# Fitting an antibody to a charged face of HPr

How does an antibody grip a surface rich in glutamate, glutamine and lysine? Burying these groups strips away their water, so a binder must offer polar partners in return or settle against the carbon parts of their side chains. The target here is an HPr family phosphocarrier protein from Bacillales, and the site is largely helical, with adjoining loops.

Target sequence: MLSHTETMVRIVQEANEFQSSIVLKYNNKFIDAKSLLGLYTTMSDSEEYELHVNGTDAAEATKAMVQVFEKYGLRVKVAAS

Starting antibody Fv: VH: EVQLQQSGPVLVKPGASVKISCKASGYDFDFYAIHWVRQSNGKSLEWIGRIRPSAGSTSYKHNFKDKASLTVDKSSSTAYMELHSLTSEDSAVYYCARNQYDYWGQGTTLTVSS VL: QAVVTQESALTTSPGETVTLTCRSSTGAVTLGGGANWVQEKPDHLFTGLIAGDLTRNPGVPARFSGSLIGDKAALTITGAQTEDEAIYFCALLYDTTWVFGGGTKLTVL

Co-folded model of the target and the binder:
């Protein structure tokens, strides 16, 4: 059983492999998925997150981030472009 | 804990191909990229490419696109790099490194000599 | 194409603070494209120190910190120790490819 802290670290690790901007929308807040502090202060519960990815590697980044969320049992919706 | 164990040193003649292995342990192999990097003349590092094991997707530096082929075997948690058409300029130490370069293999010395 | 520039060598003494820098030829280094910092010790011992979000990897001593200073990424060693004598590389991501700097040889005398 991974803790919320371990899950947030993994999200950050994956996000920082990509050049694209990767932002999570959660309770009408936008959180930089590349910032561990940002996730710690905002991402606290089992919630649905909206994933916003923008950049030249966005397609691959989106697939990778969805896989991380699914592995840890987090719900994610990819934002319509 | 996290370990990347590479195959041993290789001595080959020009024109040969070689396959270097990188066996991972201590973490969920499928969900971490593996990068391949070489160190020539004992100092400079050159990124070769990376592979994401879950989908087998790869990215290569343009000058290695025809030189290197990256694969994985998820059942053995092992990443492979095959190097083709070797020349003496390919002599270097080759490393695998995990996502965000946090853990590195011990290196595989490749010597290409006539 | 892109070039990542580091000091070739720096000398410091035990207890001193030293800062290594990492510059991109294409523009300012930003948080979303921040440097990964790696230490090479003798016998090809490579260890990741700082992740792209400027945080220390597990097990890395607290004297190591990553930051952005002006247009550059920086690695600061606060209270350098003799065992910190090593070569330090930074890596930057450009689209889908990574570029390493030439490495900084840190001498601690």
């Amino acid at each position: 059983m991974l803790s919320h802290t371990e899950t947030m670290v993994r999200i950050v690790q994956e996000a920082n492999e990509f050049q694209s901007s990767i932002v999570l929308k959660y309770n009408n807040k936008f959180i930089d998925a590349k910032s561990l502090l940002g996730l710690y202060t905002t991402m606290s519960d089992s919630e649905e997150y909206e994933l916003h990815v923008n950049g030249t590697d966005a397609a691959e980044a989106t697939k990778a981030m969805v896989q991380v969320f699914e592995k840890y049992g987090l719900r994610v919706k990819v934002a319509a472009s | 804990e996290v370990q990347l164990q590479q195959s041993g040193p290789v001595l080959v003649k020009p024109g040969a191909s070689v396959k270097i292995s990188c066996k991972a342990s201590g973490y969920d192999f499928d969900f971490y990229a593996i990068h391949w990097v070489r160190q020539s003349n004992g100092k400079s590092l050159e990124w070769i490419g990376r592979i994401r094991p879950s989908a087998g997707s790869t990215s290569y530096k343009h000058n290695f696109k025809d030189k290197a082929s990256l694969t994985v075997d998820k059942s053995s948690s092992t990443a492979y790099m095959e190097l083709h058409s070797l020349t003496s300029e390919d002599s270097a130490v080759y490393y695998c490194a995990r996502n965000q370069y946090d853990y590195w293999g011990q290196g595989t010395t490749l010597t290409v000599s006539s | 194409q892109a070039v990542v520039t580091q000091e070739s060598a720096l000398t410091t003494s035990p207890g001193e603070t030293v800062t290594l820098t990492c510059r991109s030829s294409t523009g300012a280094v930003t948080l979303g494209g921040g440097a990964n910092w790696v230490q090479e010790k003798p016998d090809h011992l490579f260890t990741g120190l700082i992740a792209g979000d400027l945080t220390r990897n597990p097990g890395v001593p607290a004297r190591f910190s990553g930051s952005l200073i002006g247009d550059k990424a920086a690695l600061t060693i606060t209270g350098a120790q003799t065992e910190d004598e090593a070569i330090y590389f930074c890596a930057l991501l450009y689209d889908t490819t990574w570029v390493f700097g030439g490495g900084t040889k840190l001498t601690v005398l």

H: and L: mark the antibody's heavy and light chains, each numbered sequentially, and residues without a prefix belong to the target. All structures and binding effects come from calculation, not experiment. Each mutant is built from the best design so far and compared with it.

## The CDRs around V12, Q13 and E17

What does H:Q100K do in CDR-H3, where the glutamine rests against Q13 and N16 and hydrogen-bonds to E17 and the N16 backbone?

Predicted binding is far weaker, and no reliable bound arrangement emerges. Lysine might seem suited to E17, but it probably cannot replace an amide that both donates and accepts hydrogen bonds.

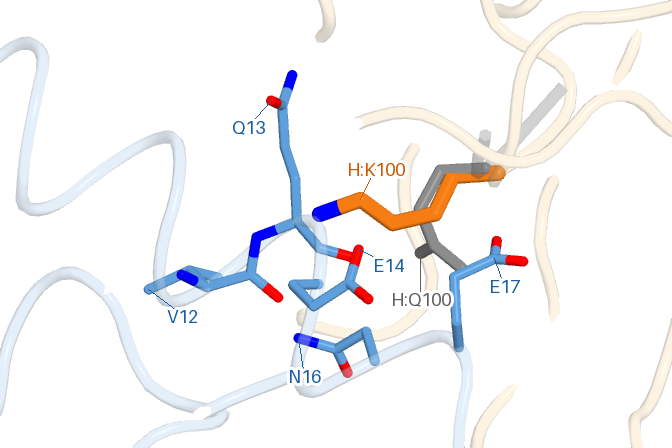
H:Q100K overlaid on the earlier pose near Q13, N16 and E17, with the old side chain gray, the new one orange and target residues blue. Here and below, any dashes link polar atoms that lie close in one sampled model; the description keeps to bonds found in a majority of the models.

H:R98, in the same loop, only grazes Q13. How does H:R98F fare?

It is strongly disfavored by the calculation, and the complex becomes uncertain. So faint a contact cannot explain this, though the arginine may support the loop's shape.

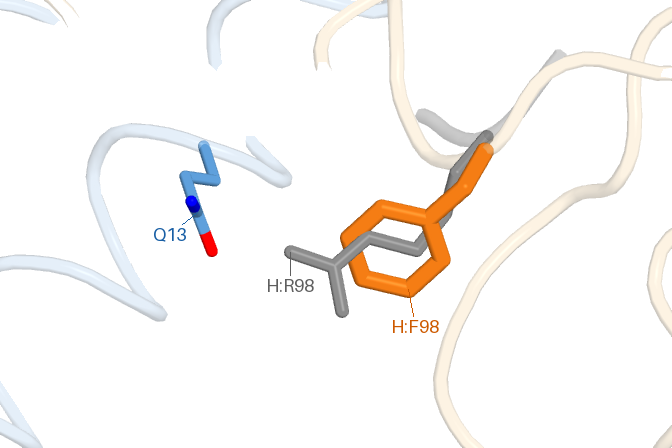
H:R98F near Q13, superimposed on the earlier pose.

What follows from L:D53T, which replaces a CDR-L2 aspartate lying against V12?

The mutation is predicted to be harmless but brings no gain, so it is not kept. Threonine makes no lasting target contact, while H:Q100 now packs against E17 and H:D102 hydrogen-bonds to Q13. These shifts may offset one another.

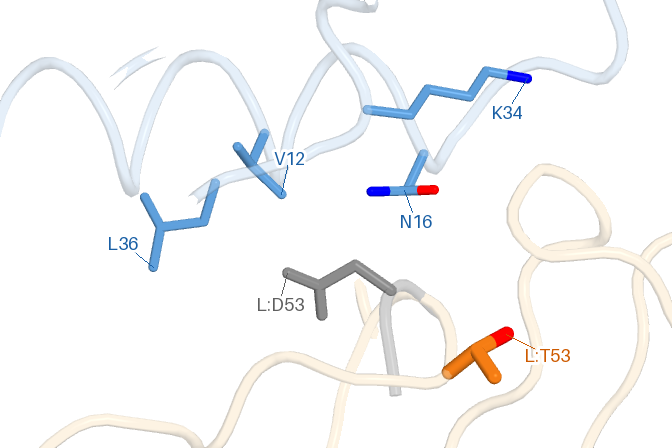
L:D53T with V12, N16, K34 and L36.

How does H:R98Y compare with the arginine that brushes Q13?

It is expected to hurt badly, leaving no dependable pose. A hydroxyl does not rescue the aromatic ring, which suggests that arginine's charge or flexibility matters.

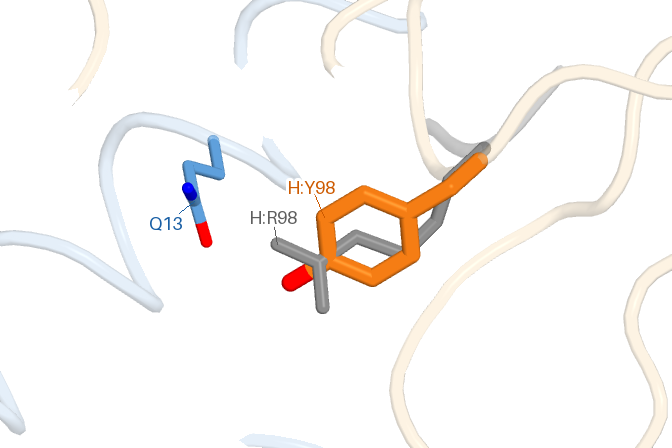
H:R98Y beside Q13, placed on the earlier pose.

H:A33 in CDR-H1 makes glancing contact with E17. What is the effect of H:A33R?

The calculation strongly disfavors it and cannot place the antibody with confidence. Despite the acids nearby, arginine may be too large here, or too close to the positive charges of H:R50 and H:R52.

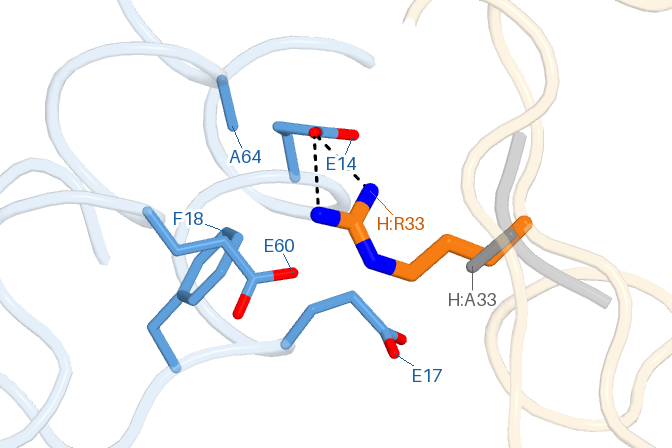
H:A33R with E14, E17, F18, E60 and A64.

## Contacts with R10, K71 and the target's loops

What happens when H:D28T, H:S54L and L:G32A come together? H:D28 in CDR-H1 forms a salt bridge with K71, H:S54 in CDR-H2 hydrogen-bonds to Q67, and L:G32 in CDR-L1 bonds to K34 through its backbone.

Predicted binding is much weaker, with no trustworthy pose. The set removes a charge and a hydrogen-bonding partner for Q67 and restricts a flexible backbone, but the effects cannot be separated.

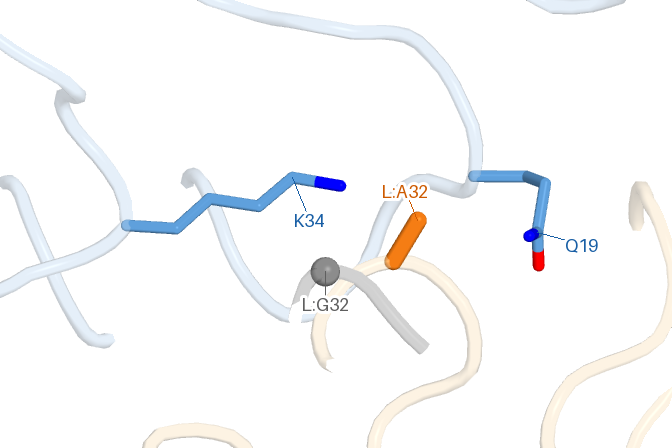
L:G32A near Q19 and K34, overlaid on the earlier pose.

How does the antibody respond to H:F31Y, H:Y32Q and H:R50N? In CDR-H1, H:F31 lies against K71 and makes a backbone hydrogen bond to R10, which H:Y32 also contacts. H:R50 in CDR-H2 pairs with E60.

The combination is predicted to be very harmful, and the binding mode is unresolved. Losing the ring against R10 or the salt bridge could contribute, but this mutant singles out neither.

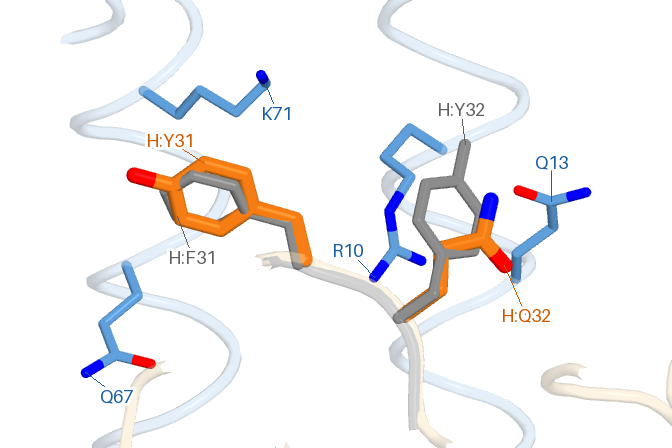
H:F31Y and H:Y32Q on the earlier pose, with R10, Q13, Q67 and K71.

What of H:R98H combined with L:Y94Q and L:D95E in CDR-L3? H:R98 and L:Y94 just reach Q13 and Q19 respectively, and L:D95 hydrogen-bonds to T56.

These are expected to hurt greatly, and no convincing complex forms. The result fits the earlier sensitivity of H:R98, although the light-chain mutations may also matter.

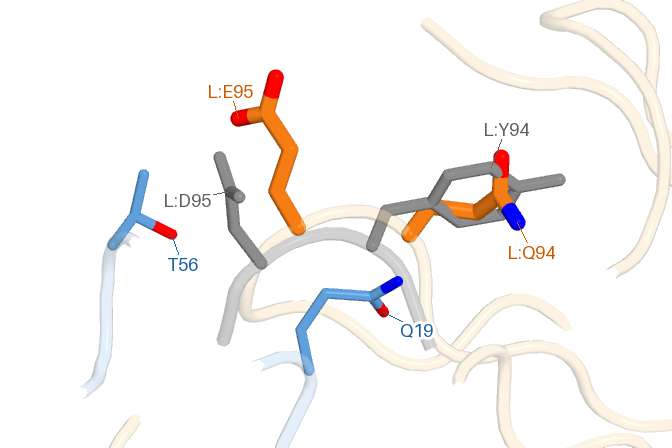
L:D95E and L:Y94Q near Q19 and T56, superimposed on the earlier pose.

What does H:F31Y do alone, at the residue that contacts K71 and R10?

Predicted binding is far weaker, again without a reliable pose. The added hydroxyl may be crowded or lack a partner. This mutation alone could account for the earlier result with H:Y32Q and H:R50N, so their effects remain unknown.

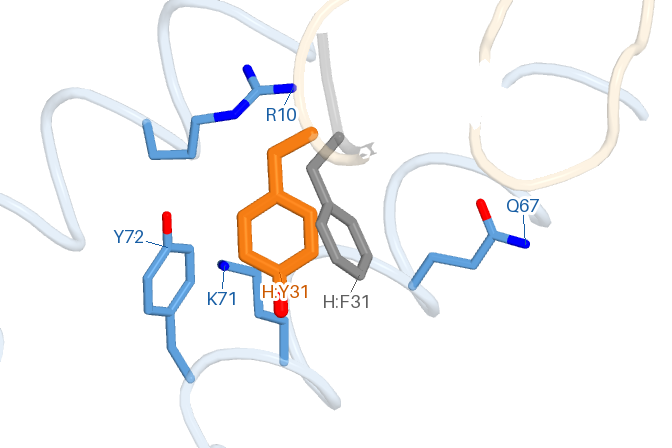
H:F31Y placed on the earlier pose, with R10, Q67, K71 and Y72.

## CDR-H2 by the E60–Q67 helix, and CDR-L1 by K34

H:A55 in CDR-H2 has no lasting contact with the target. What does H:A55L change?

Predicted binding is much stronger, and this mutant becomes the best design so far. Leucine lies against K63, A64 and Q67, and H:S57 now also packs against E60. The leucine probably reaches helix surface that alanine could not, covering A64 and the carbon stems of its polar neighbors.

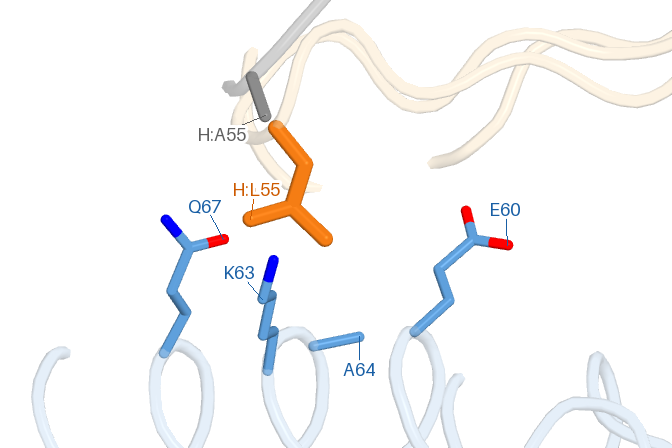
H:A55L with E60, K63, A64 and Q67.

With H:L55 in place, how do H:D28E, H:R52H and H:S54D fare? H:D28 contacts and pairs with K71, and H:S54 bonds to Q67. H:R52 rests on F18 and forms salt bridges with E14, E17 and E60.

The set is heavily disfavored by the calculation, which finds no settled pose. Removing a positive charge and adding a negative one near these glutamates is a plausible cause, though no mutation is isolated.

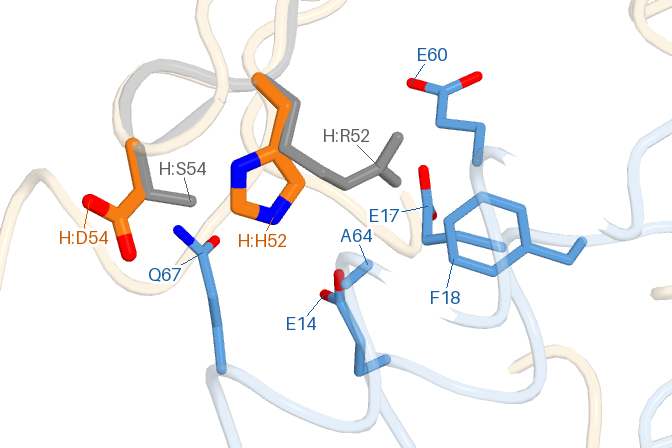
H:R52H and H:S54D overlaid on the earlier pose, with E14, E17, F18, E60, A64 and Q67.

What is the result of L:G32K, at the glycine whose backbone bonds to K34?

It is expected to hurt. The hydrogen bond disappears, and the lysine only skims Q19, S21 and K34. As with alanine, a side chain may disturb a backbone shape that glycine adopts easily, and lysine may also repel K34.

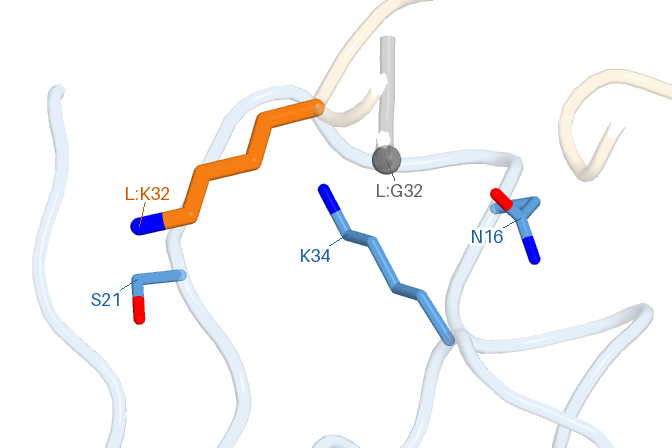
L:G32K with N16, S21 and K34.

H:S54 hydrogen-bonds to Q67. How does H:S54R compare?

It is predicted to be harmful. Arginine lies against Q67 without that bond, although H:R52 gains one to the E17 backbone. Serine's short hydroxyl seems better placed for Q67.

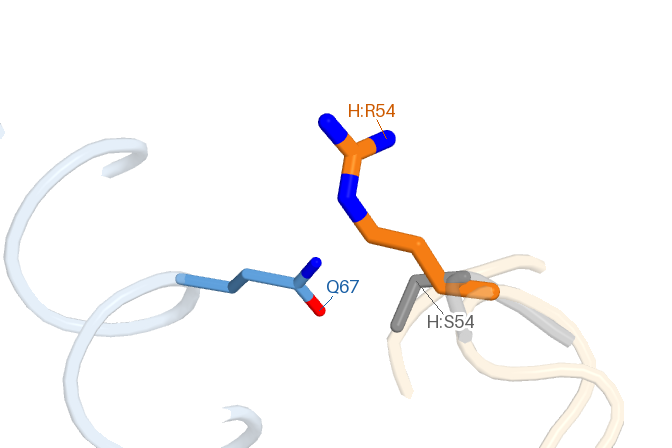
H:S54R beside Q67.

## CDR-H3 and the light chain around V12–E17

What happens with H:N99L, where the CDR-H3 asparagine both touches and hydrogen-bonds to E17?

The mutation is favored by the calculation and joins H:L55 in the best design so far. Leucine packs against Q13, E14 and E17. H:R50 gains a salt bridge and a backbone hydrogen bond with E17, and H:R52 reaches A64, while H:L55 loses A64 and H:S57 loses E60. The old hydrogen bond is probably expendable because E17 has other polar partners.

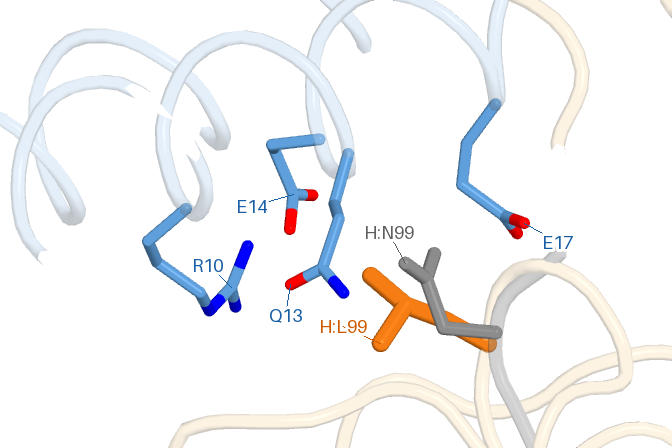
H:N99L with R10, Q13, E14 and E17.

What comes of H:Y101F in CDR-H3, L:G34S in CDR-L1 and L:T55I in CDR-L2, none of whose original residues steadily touches the target?

Together they are predicted to be helpful, and all are carried forward. Only L:I55 makes lasting contact, against V12 and L36. H:L55 regains A64 and H:S57 regains E60, while L:D53 leaves V12, L:L93 leaves Q19 and L:W98 leaves E17. Isoleucine suits this hydrophobic patch, but the gain cannot be assigned to it alone.

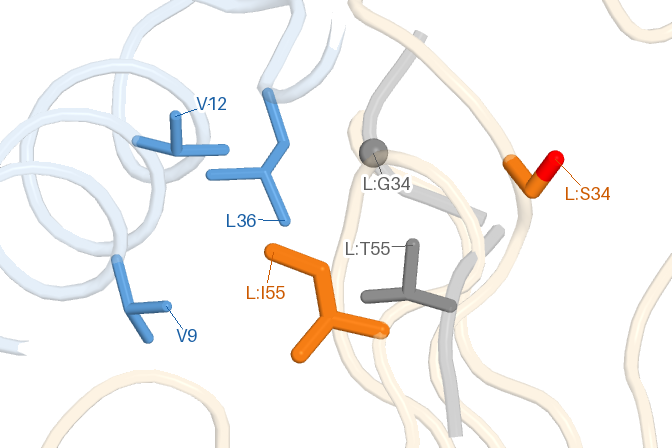
L:T55I and L:G34S with V9, V12 and L36.

H:Q100 still contacts Q13 and hydrogen-bonds to N16 and E17. What does H:Q100Y do?

Predicted binding is far weaker, and the pose becomes unreliable. Tyrosine, like lysine, probably cannot reproduce the fit of the amide.

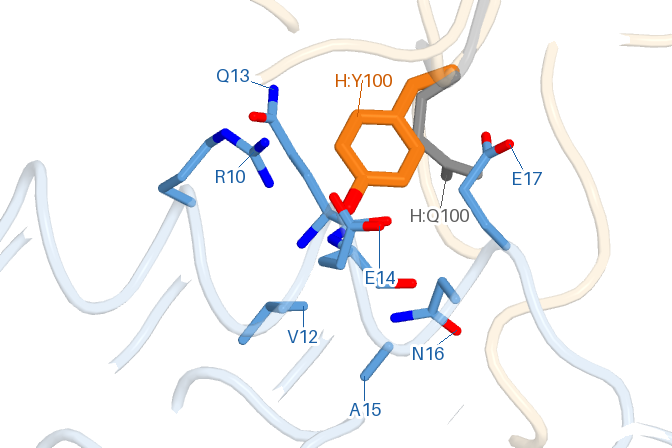
H:Q100Y superimposed on the earlier pose, with R10 and V12 through E17.

## The whole interface

The best design overall carries H:A55L, H:N99L, H:Y101F, L:G34S and L:T55I. Its interface is modelled with confidence, and its predicted binding is much stronger than that of the starting antibody.

Final sequence: VH: EVQLQQSGPVLVKPGASVKISCKASGYDFDFYAIHWVRQSNGKSLEWIGRIRPSLGSTSYKHNFKDKASLTVDKSSSTAYMELHSLTSEDSAVYYCARLQFDYWGQGTTLTVSS VL: QAVVTQESALTTSPGETVTLTCRSSTGAVTLGGSANWVQEKPDHLFTGLIAGDLIRNPGVPARFSGSLIGDKAALTITGAQTEDEAIYFCALLYDTTWVFGGGTKLTVL

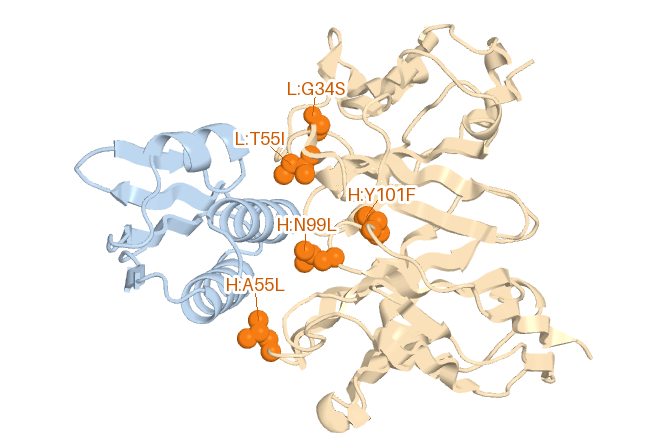
The final complex, with the target pale blue, the antibody pale orange and the mutated side chains as orange spheres.

The predictions favor a polar center with aliphatic packing beside it. H:H35 and the glutamine at H:100 hydrogen-bond to E17, while arginines at H:50 and H:52 balance E14, E17 and E60. Farther out, the favored design keeps serine at H:54 for Q67, aspartate at H:28 and phenylalanine at H:31 for K71, and glycine at L:32.

Leucine is favored at H:55 against K63, A64 and Q67, and at H:99 against Q13 and E17. Isoleucine at L:55 fits V12 and L36, though it was tested only alongside other mutations.

The calculations argue against lysine or tyrosine at H:100, aromatic replacements for H:R98, and a ring hydroxyl at H:31. They also disfavor long, positively charged side chains at H:33, H:54 and L:32, so the site's acidity is no reason by itself to add positive charge.